Mutating a nanobody against a PadR family regulator

The chemical problem at this largely helical site is to cover leucine, isoleucine and tryptophan side chains while satisfying the charged and polar groups around them. The target is a PadR family transcriptional regulator from unclassified Theionarchaea, possibly just one domain of it. All structures and binding effects here are computed rather than measured, and may be mistaken.

Target sequence: MRNEETGGDPKFEKNLISGIISLILLAITEKSKEPLYGYRIWKEMEARENGKVSLKQGTIYPVLRTLQKEGLLESEIRASESGPARKYYWITAKGKGTLKIWKESWYNTRDFVESILGGETHE

Starting nanobody: QVQLQESGGGLVQAGGSLRLSCAASGSIFISNAMGWYRQAPGKEREFVAAISWRGTTAYADSVKGRFTISRDNAKNTVYLQMNSLKPEDTAVYYCAVWPLFRPEVEYWGQGTQVTVSS

Numbering is sequential along each chain and follows no antibody scheme. Every mutation is in the binder, and each variant is compared with its parent, the best design so far.

1. Q: Does changing serine 52 to alanine and leucine 100 to serine damage the interface? A: No, predicted binding benefits. In CDR2, Ala52 gives up a hydrogen bond to the target's Glu104 but packs against it, while binder residues 54 and 56 gain backbone hydrogen bonds to that glutamate. In CDR3, Ser100 loses leucine's contact with the target's Ser105. The binder's own Glu104 also no longer sits close to the target's like-charged Glu70. These indirect changes may explain the gain, and both mutations carry forward.

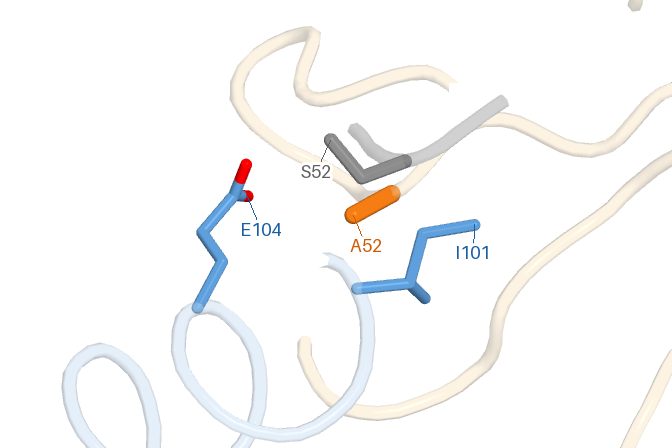
Serine 52 to alanine beside the target's Ile101 and Glu104, with the old side chain gray, the new one orange and target residues blue. Throughout, dashed lines are the polar contacts of just the one model drawn; the discussion ignores those that don't recur across predictions.

2. Q: Do threonine 56 to tyrosine, serine 100 to leucine and arginine 102 to asparagine improve binding? A: No, predicted binding is far worse, and the variant cannot be placed reliably. The parent's Thr56 packs against the target's Lys100 and Ile101 and hydrogen-bonds to its Glu104, whereas Ser100 and Arg102 make only glancing contact. A bulky tyrosine may not fit threonine's place, though the three effects cannot be separated.

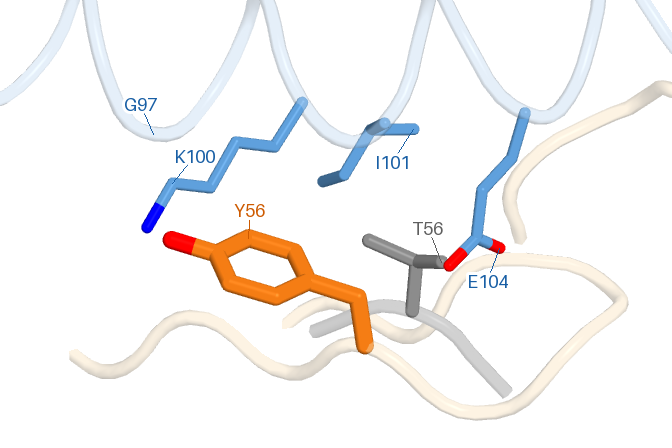
Threonine 56 to tyrosine, with the target's Lys100, Ile101 and Glu104.

3. Q: Do arginine 54 to asparagine, threonine 57 to isoleucine and phenylalanine 101 to leucine make a better or a worse binder? A: A much worse one in the prediction, with no dependable pose. The parent's Phe101 nestles against the target's Ile20, Leu23, Trp102, Ser105 and Trp106, a patch that leucine may fill less well than a flat ring. Arg54's hydrogen bond to the target's Asn108 is also at stake, while Thr57 contributes little contact.

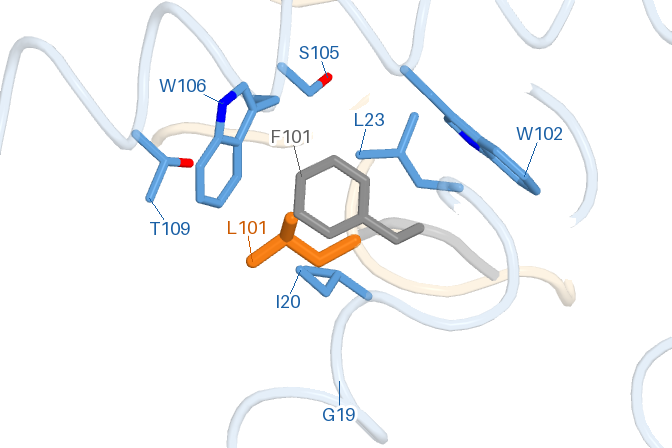
Phenylalanine 101 to leucine, overlaid on the parent's pose near the target's Leu23, Trp102 and Trp106.

4. Q: How is binding affected by alanine 58 to asparagine and serine 100 to glutamine? A: Positively, the prediction says. Asn58 keeps alanine's contact with the target's Gly97, drops that with Ile101 and adds a hydrogen bond to the Lys94 backbone. Where Ser100 only grazes the target's Gly19, Gln100 hydrogen-bonds to its Ser105 and Thr109. Both amides seem to reach polar partners that the shorter side chains miss, and this variant becomes the parent.

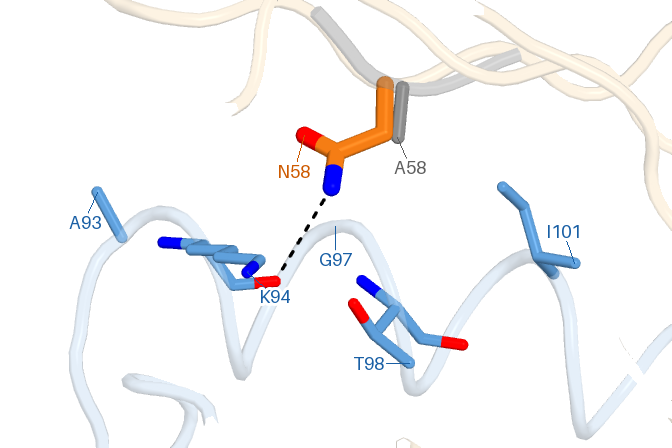
Alanine 58 to asparagine, with the target's Lys94, Gly97 and Thr98.

5. Q: Would alanine 52 to lysine, threonine 57 to isoleucine and arginine 102 to threonine make binding worse or better? A: Far worse, as modelled, and no trustworthy pose emerges. Ala52 sits against the target's Ile101, where a long, charged lysine may lack room. Replacing Arg102 also puts at risk its hydrogen bond to the target's Gly19 backbone.

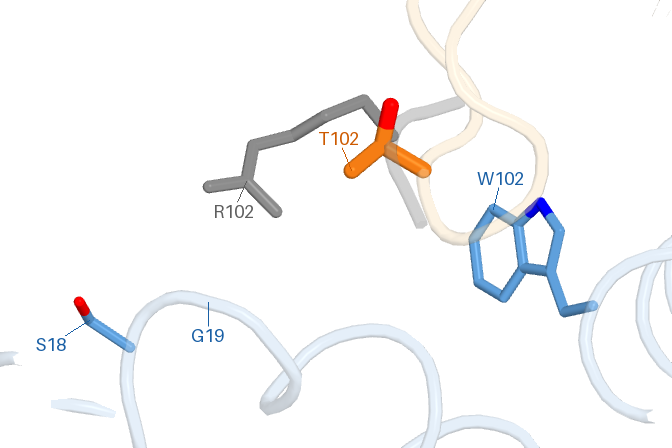
Arginine 102 to threonine, overlaid on the parent's pose beside the target's Ser18, Gly19 and Trp102.

6. Q: Quick check on arginine 54 to proline and arginine 102 to glutamine: gain, loss or wash? A: A predicted loss. Proline has no backbone NH to donate, and the hydrogen bond from position 54 to the target's Glu104 disappears, along with backbone bonds from the binder's Trp53 and Thr56. The bond to the target's Asn108 goes too. Gln102 loses arginine's bond to the target's Gly19, and the binder's Glu104 again approaches the target's Glu70, so several changes may contribute.

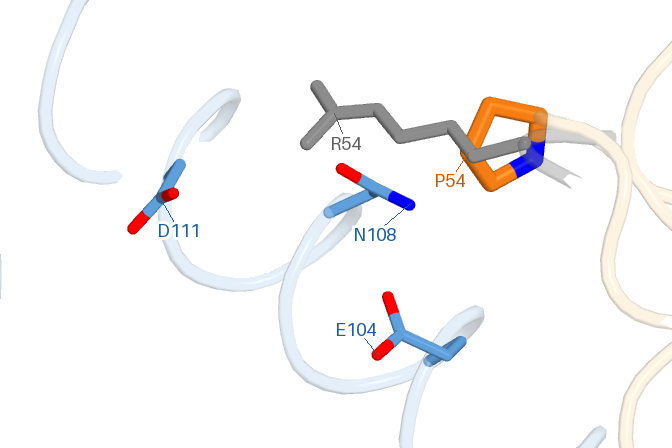
Arginine 54 to proline, with the target's Glu104, Asn108 and Asp111.

7. Q: Do serine 31 to aspartate, isoleucine 51 to asparagine and asparagine 58 to arginine damage the interface? A: Yes, predicted binding suffers badly, leaving the pose uncertain. Ser31 in CDR1 and Ile51 in CDR2 hardly meet the target, but Asn58 lies against its Gly97 and bonds to its Lys94 backbone. Arginine may be too long there, and a polar residue at 51 could unsettle the nanobody's own packing.

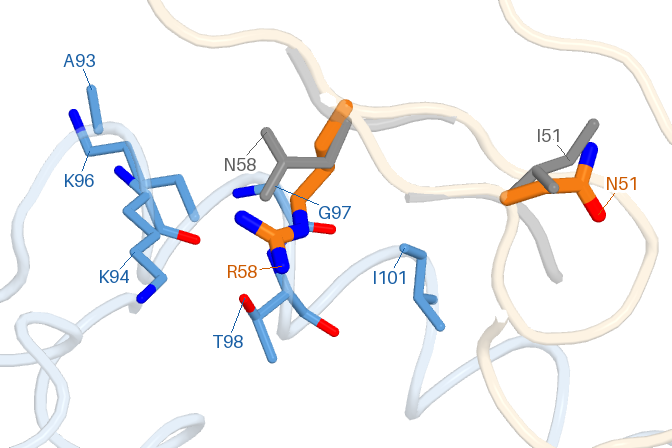
Asparagine 58 to arginine and isoleucine 51 to asparagine, overlaid on the parent's pose near the target's Lys94, Gly97 and Ile101.

8. Q: Do isoleucine 51 to valine, phenylalanine 101 to serine and glutamate 104 to aspartate improve binding? A: No, computed binding falls sharply and no pose is convincing. A small, polar serine probably leaves the hydrophobic patch around the target's Trp102 and Trp106 uncovered. Shortening the binder's Glu104 could also cost its packing against the target's Thr66 and Glu70.

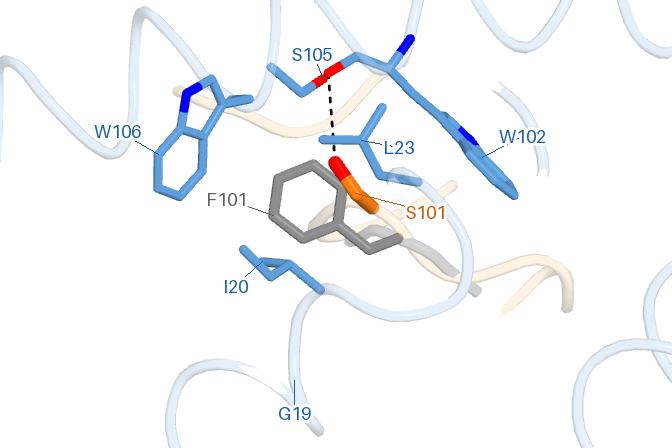
Phenylalanine 101 to serine, with the target's Ile20, Leu23, Trp102 and Trp106.

9. Q: Do alanine 52 to serine, arginine 54 to glycine and glutamate 106 to alanine make a better or a worse binder? A: A better one, by prediction. Ser52 regains its hydrogen bond to the target's Glu104. Gly54 keeps the backbone bond to that residue while giving up arginine's contacts with the target's Asn108, which therefore seem dispensable. The binder's Asn58 adds a bond to the target's Thr98, although Trp53 and Thr56 lose their backbone bonds to the target's Glu104. Position 106 makes no lasting contact either way. No single mutation can be credited, and all three carry forward.

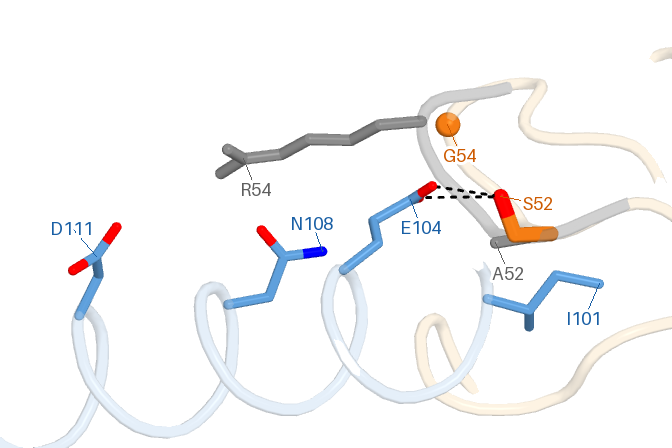
Arginine 54 to glycine and alanine 52 to serine, with the target's Ile101, Glu104 and Asn108.

10. Q: How is binding affected by glutamine 100 to glutamate and phenylalanine 101 to threonine? A: Very negatively in the model, which finds no reliable pose. Glutamate cannot donate hydrogen bonds to the target's Ser105 and Thr109 as glutamine can, and threonine is probably too small to replace the ring against the target's tryptophans.

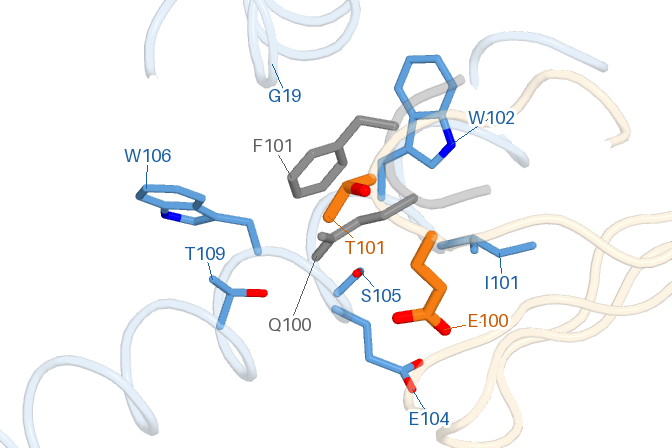
Phenylalanine 101 to threonine and glutamine 100 to glutamate, overlaid on the parent's pose near the target's Trp102, Ser105, Trp106 and Thr109.

11. Q: Would alanine 50 to isoleucine and glutamate 104 to tyrosine make binding worse or better? A: Much worse, by prediction. Ile50 packs against the target's Ile101, which alanine only brushes, and Tyr104 keeps contact with the target's Glu70 but loses Thr66. The binder's Arg102 gains a bond to the target's Gly19 backbone, while Asn58 loses its bonds to the target's Lys94 and Thr98. The added bulk may shift the binder enough to break them.

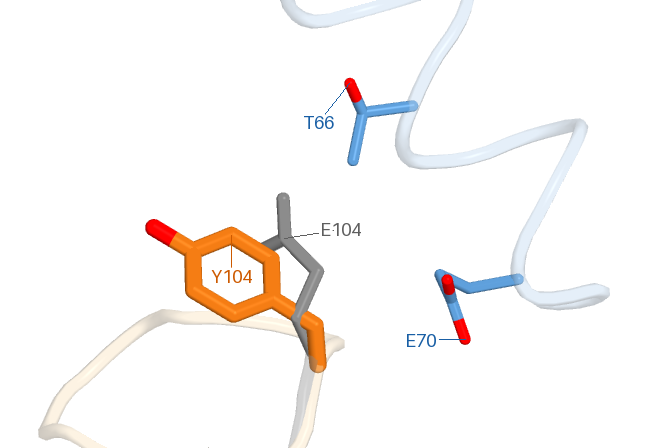
Glutamate 104 to tyrosine, with the target's Thr66 and Glu70.

12. Q: Quick check on isoleucine 30 to serine, asparagine 32 to aspartate and proline 99 to glycine: gain, loss or wash? A: A predicted wash, so the parent stays. None of these positions, two in CDR1 and one in CDR3, touches the target consistently before or after, which may explain the tolerance. The binder's Pro103 trades contact with the target's Leu72 for Thr66, which the binder's Glu104 releases.

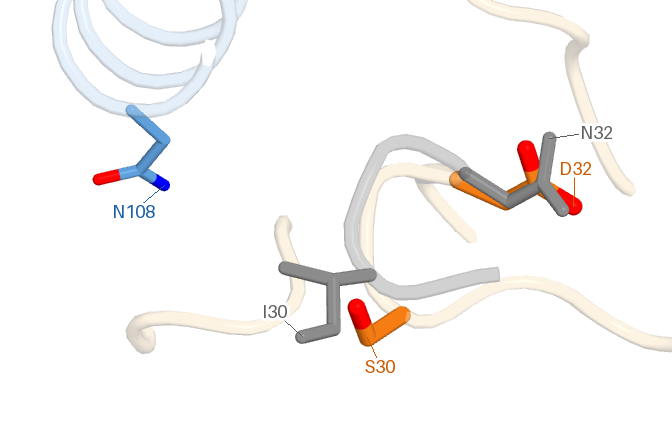
Asparagine 32 to aspartate and isoleucine 30 to serine, with the target's Asn108.

13. Q: Do glycine 54 to tyrosine, threonine 56 to arginine and phenylalanine 101 to alanine damage the interface? A: Yes, predicted binding suffers severely, and the placement is unresolved. Two large side chains enter the CDR2 segment that bonds to the target's Glu104, while alanine removes the ring that covers its hydrophobic patch. Either disruption might suffice.

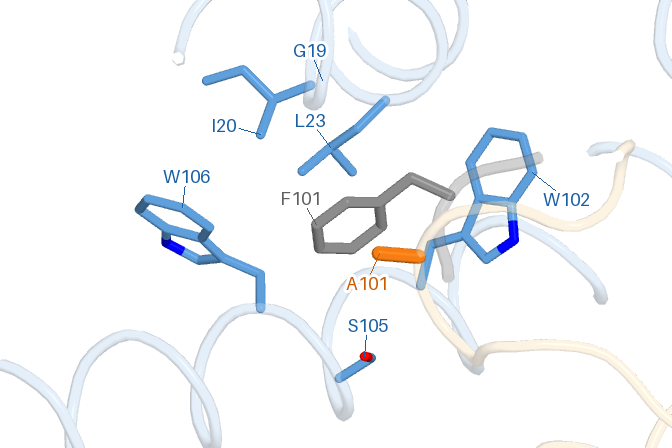
Phenylalanine 101 to alanine, overlaid on the parent's pose near the target's Leu23, Trp102 and Trp106.

14. Q: Do asparagine 58 to alanine and glutamine 100 to leucine improve binding? A: No, they make predicted binding worse. Ala58 still rests on the target's Gly97 but cannot keep the bonds to Lys94 and Thr98. Leu100 merely skims the target's Ser105 and Thr109, glutamine's hydrogen-bond partners. Restoring these starting residues supports the value of the two amides as a pair.

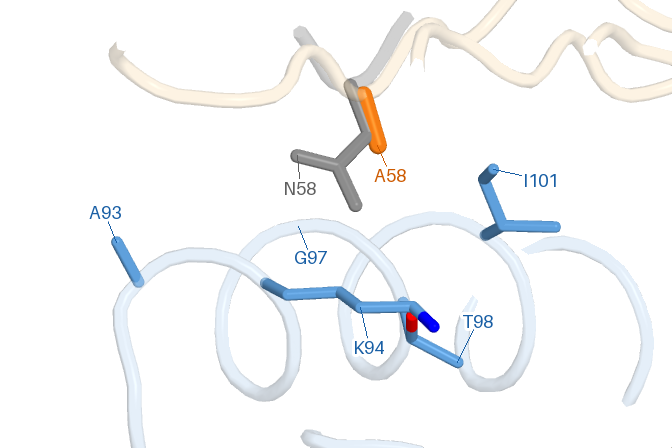
Asparagine 58 to alanine, with the target's Lys94, Gly97 and Thr98.

15. Q: Do asparagine 58 to serine and phenylalanine 101 to asparagine make a better or a worse binder? A: A far worse one, as computed, without a credible pose. Serine may be too short to bridge the target's Lys94 backbone and Thr98, and a polar asparagine is a poor match for the leucine, isoleucine and tryptophans that Phe101 covers.

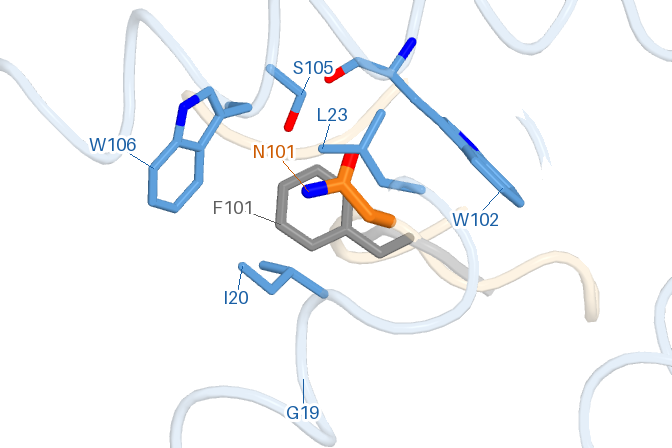
Phenylalanine 101 to asparagine, with the target's Ile20, Leu23, Trp102 and Trp106.

Variant 9 is the best overall, with a confidently modelled interface and predicted binding far better than the start's. Its net mutations are arginine 54 to glycine, alanine 58 to asparagine, leucine 100 to glutamine and glutamate 106 to alanine.

Final nanobody: QVQLQESGGGLVQAGGSLRLSCAASGSIFISNAMGWYRQAPGKEREFVAAISWGGTTNYADSVKGRFTISRDNAKNTVYLQMNSLKPEDTAVYYCAVWPQFRPEVAYWGQGTQVTVSS

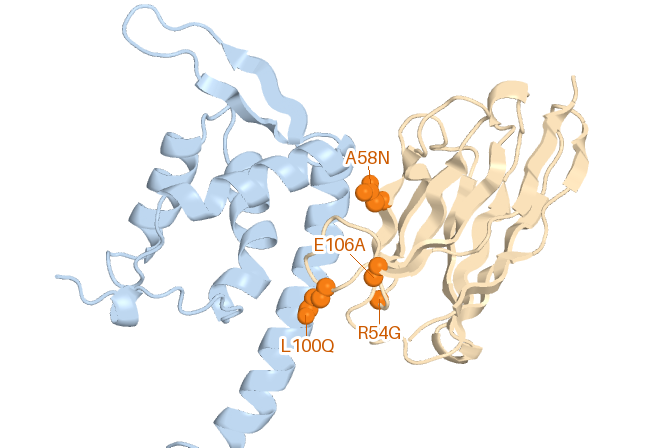
The final complex, with the target pale blue, the binder pale orange and side chains that differ from the start as orange spheres.

The predictions favor a hydrophobic anchor flanked by hydrogen bonds. In CDR3, that means Phe101 against the target's Ile20, Leu23, Trp102 and Trp106, and a neutral amide, Gln100, reaching its Ser105 and Thr109. In CDR2, they favor a small residue at 52, a free backbone NH at 54 and threonine at 56 around the target's Glu104, with Asn58 bonding to its Lys94 backbone and Thr98. The binder's Pro103, against the target's Leu67 and Trp102, and framework Tyr37 and Phe47, against its Lys94, also carry contacts but are untested.

The predictions disfavor smaller or polar replacements for Phe101, proline at 54, bulky side chains at 50, 52, 56 or 58, and replacing the binder's Glu104 with aspartate or tyrosine. Each of these comes with other mutations, so the repeated losses at position 101 are the strongest warning, though not proof.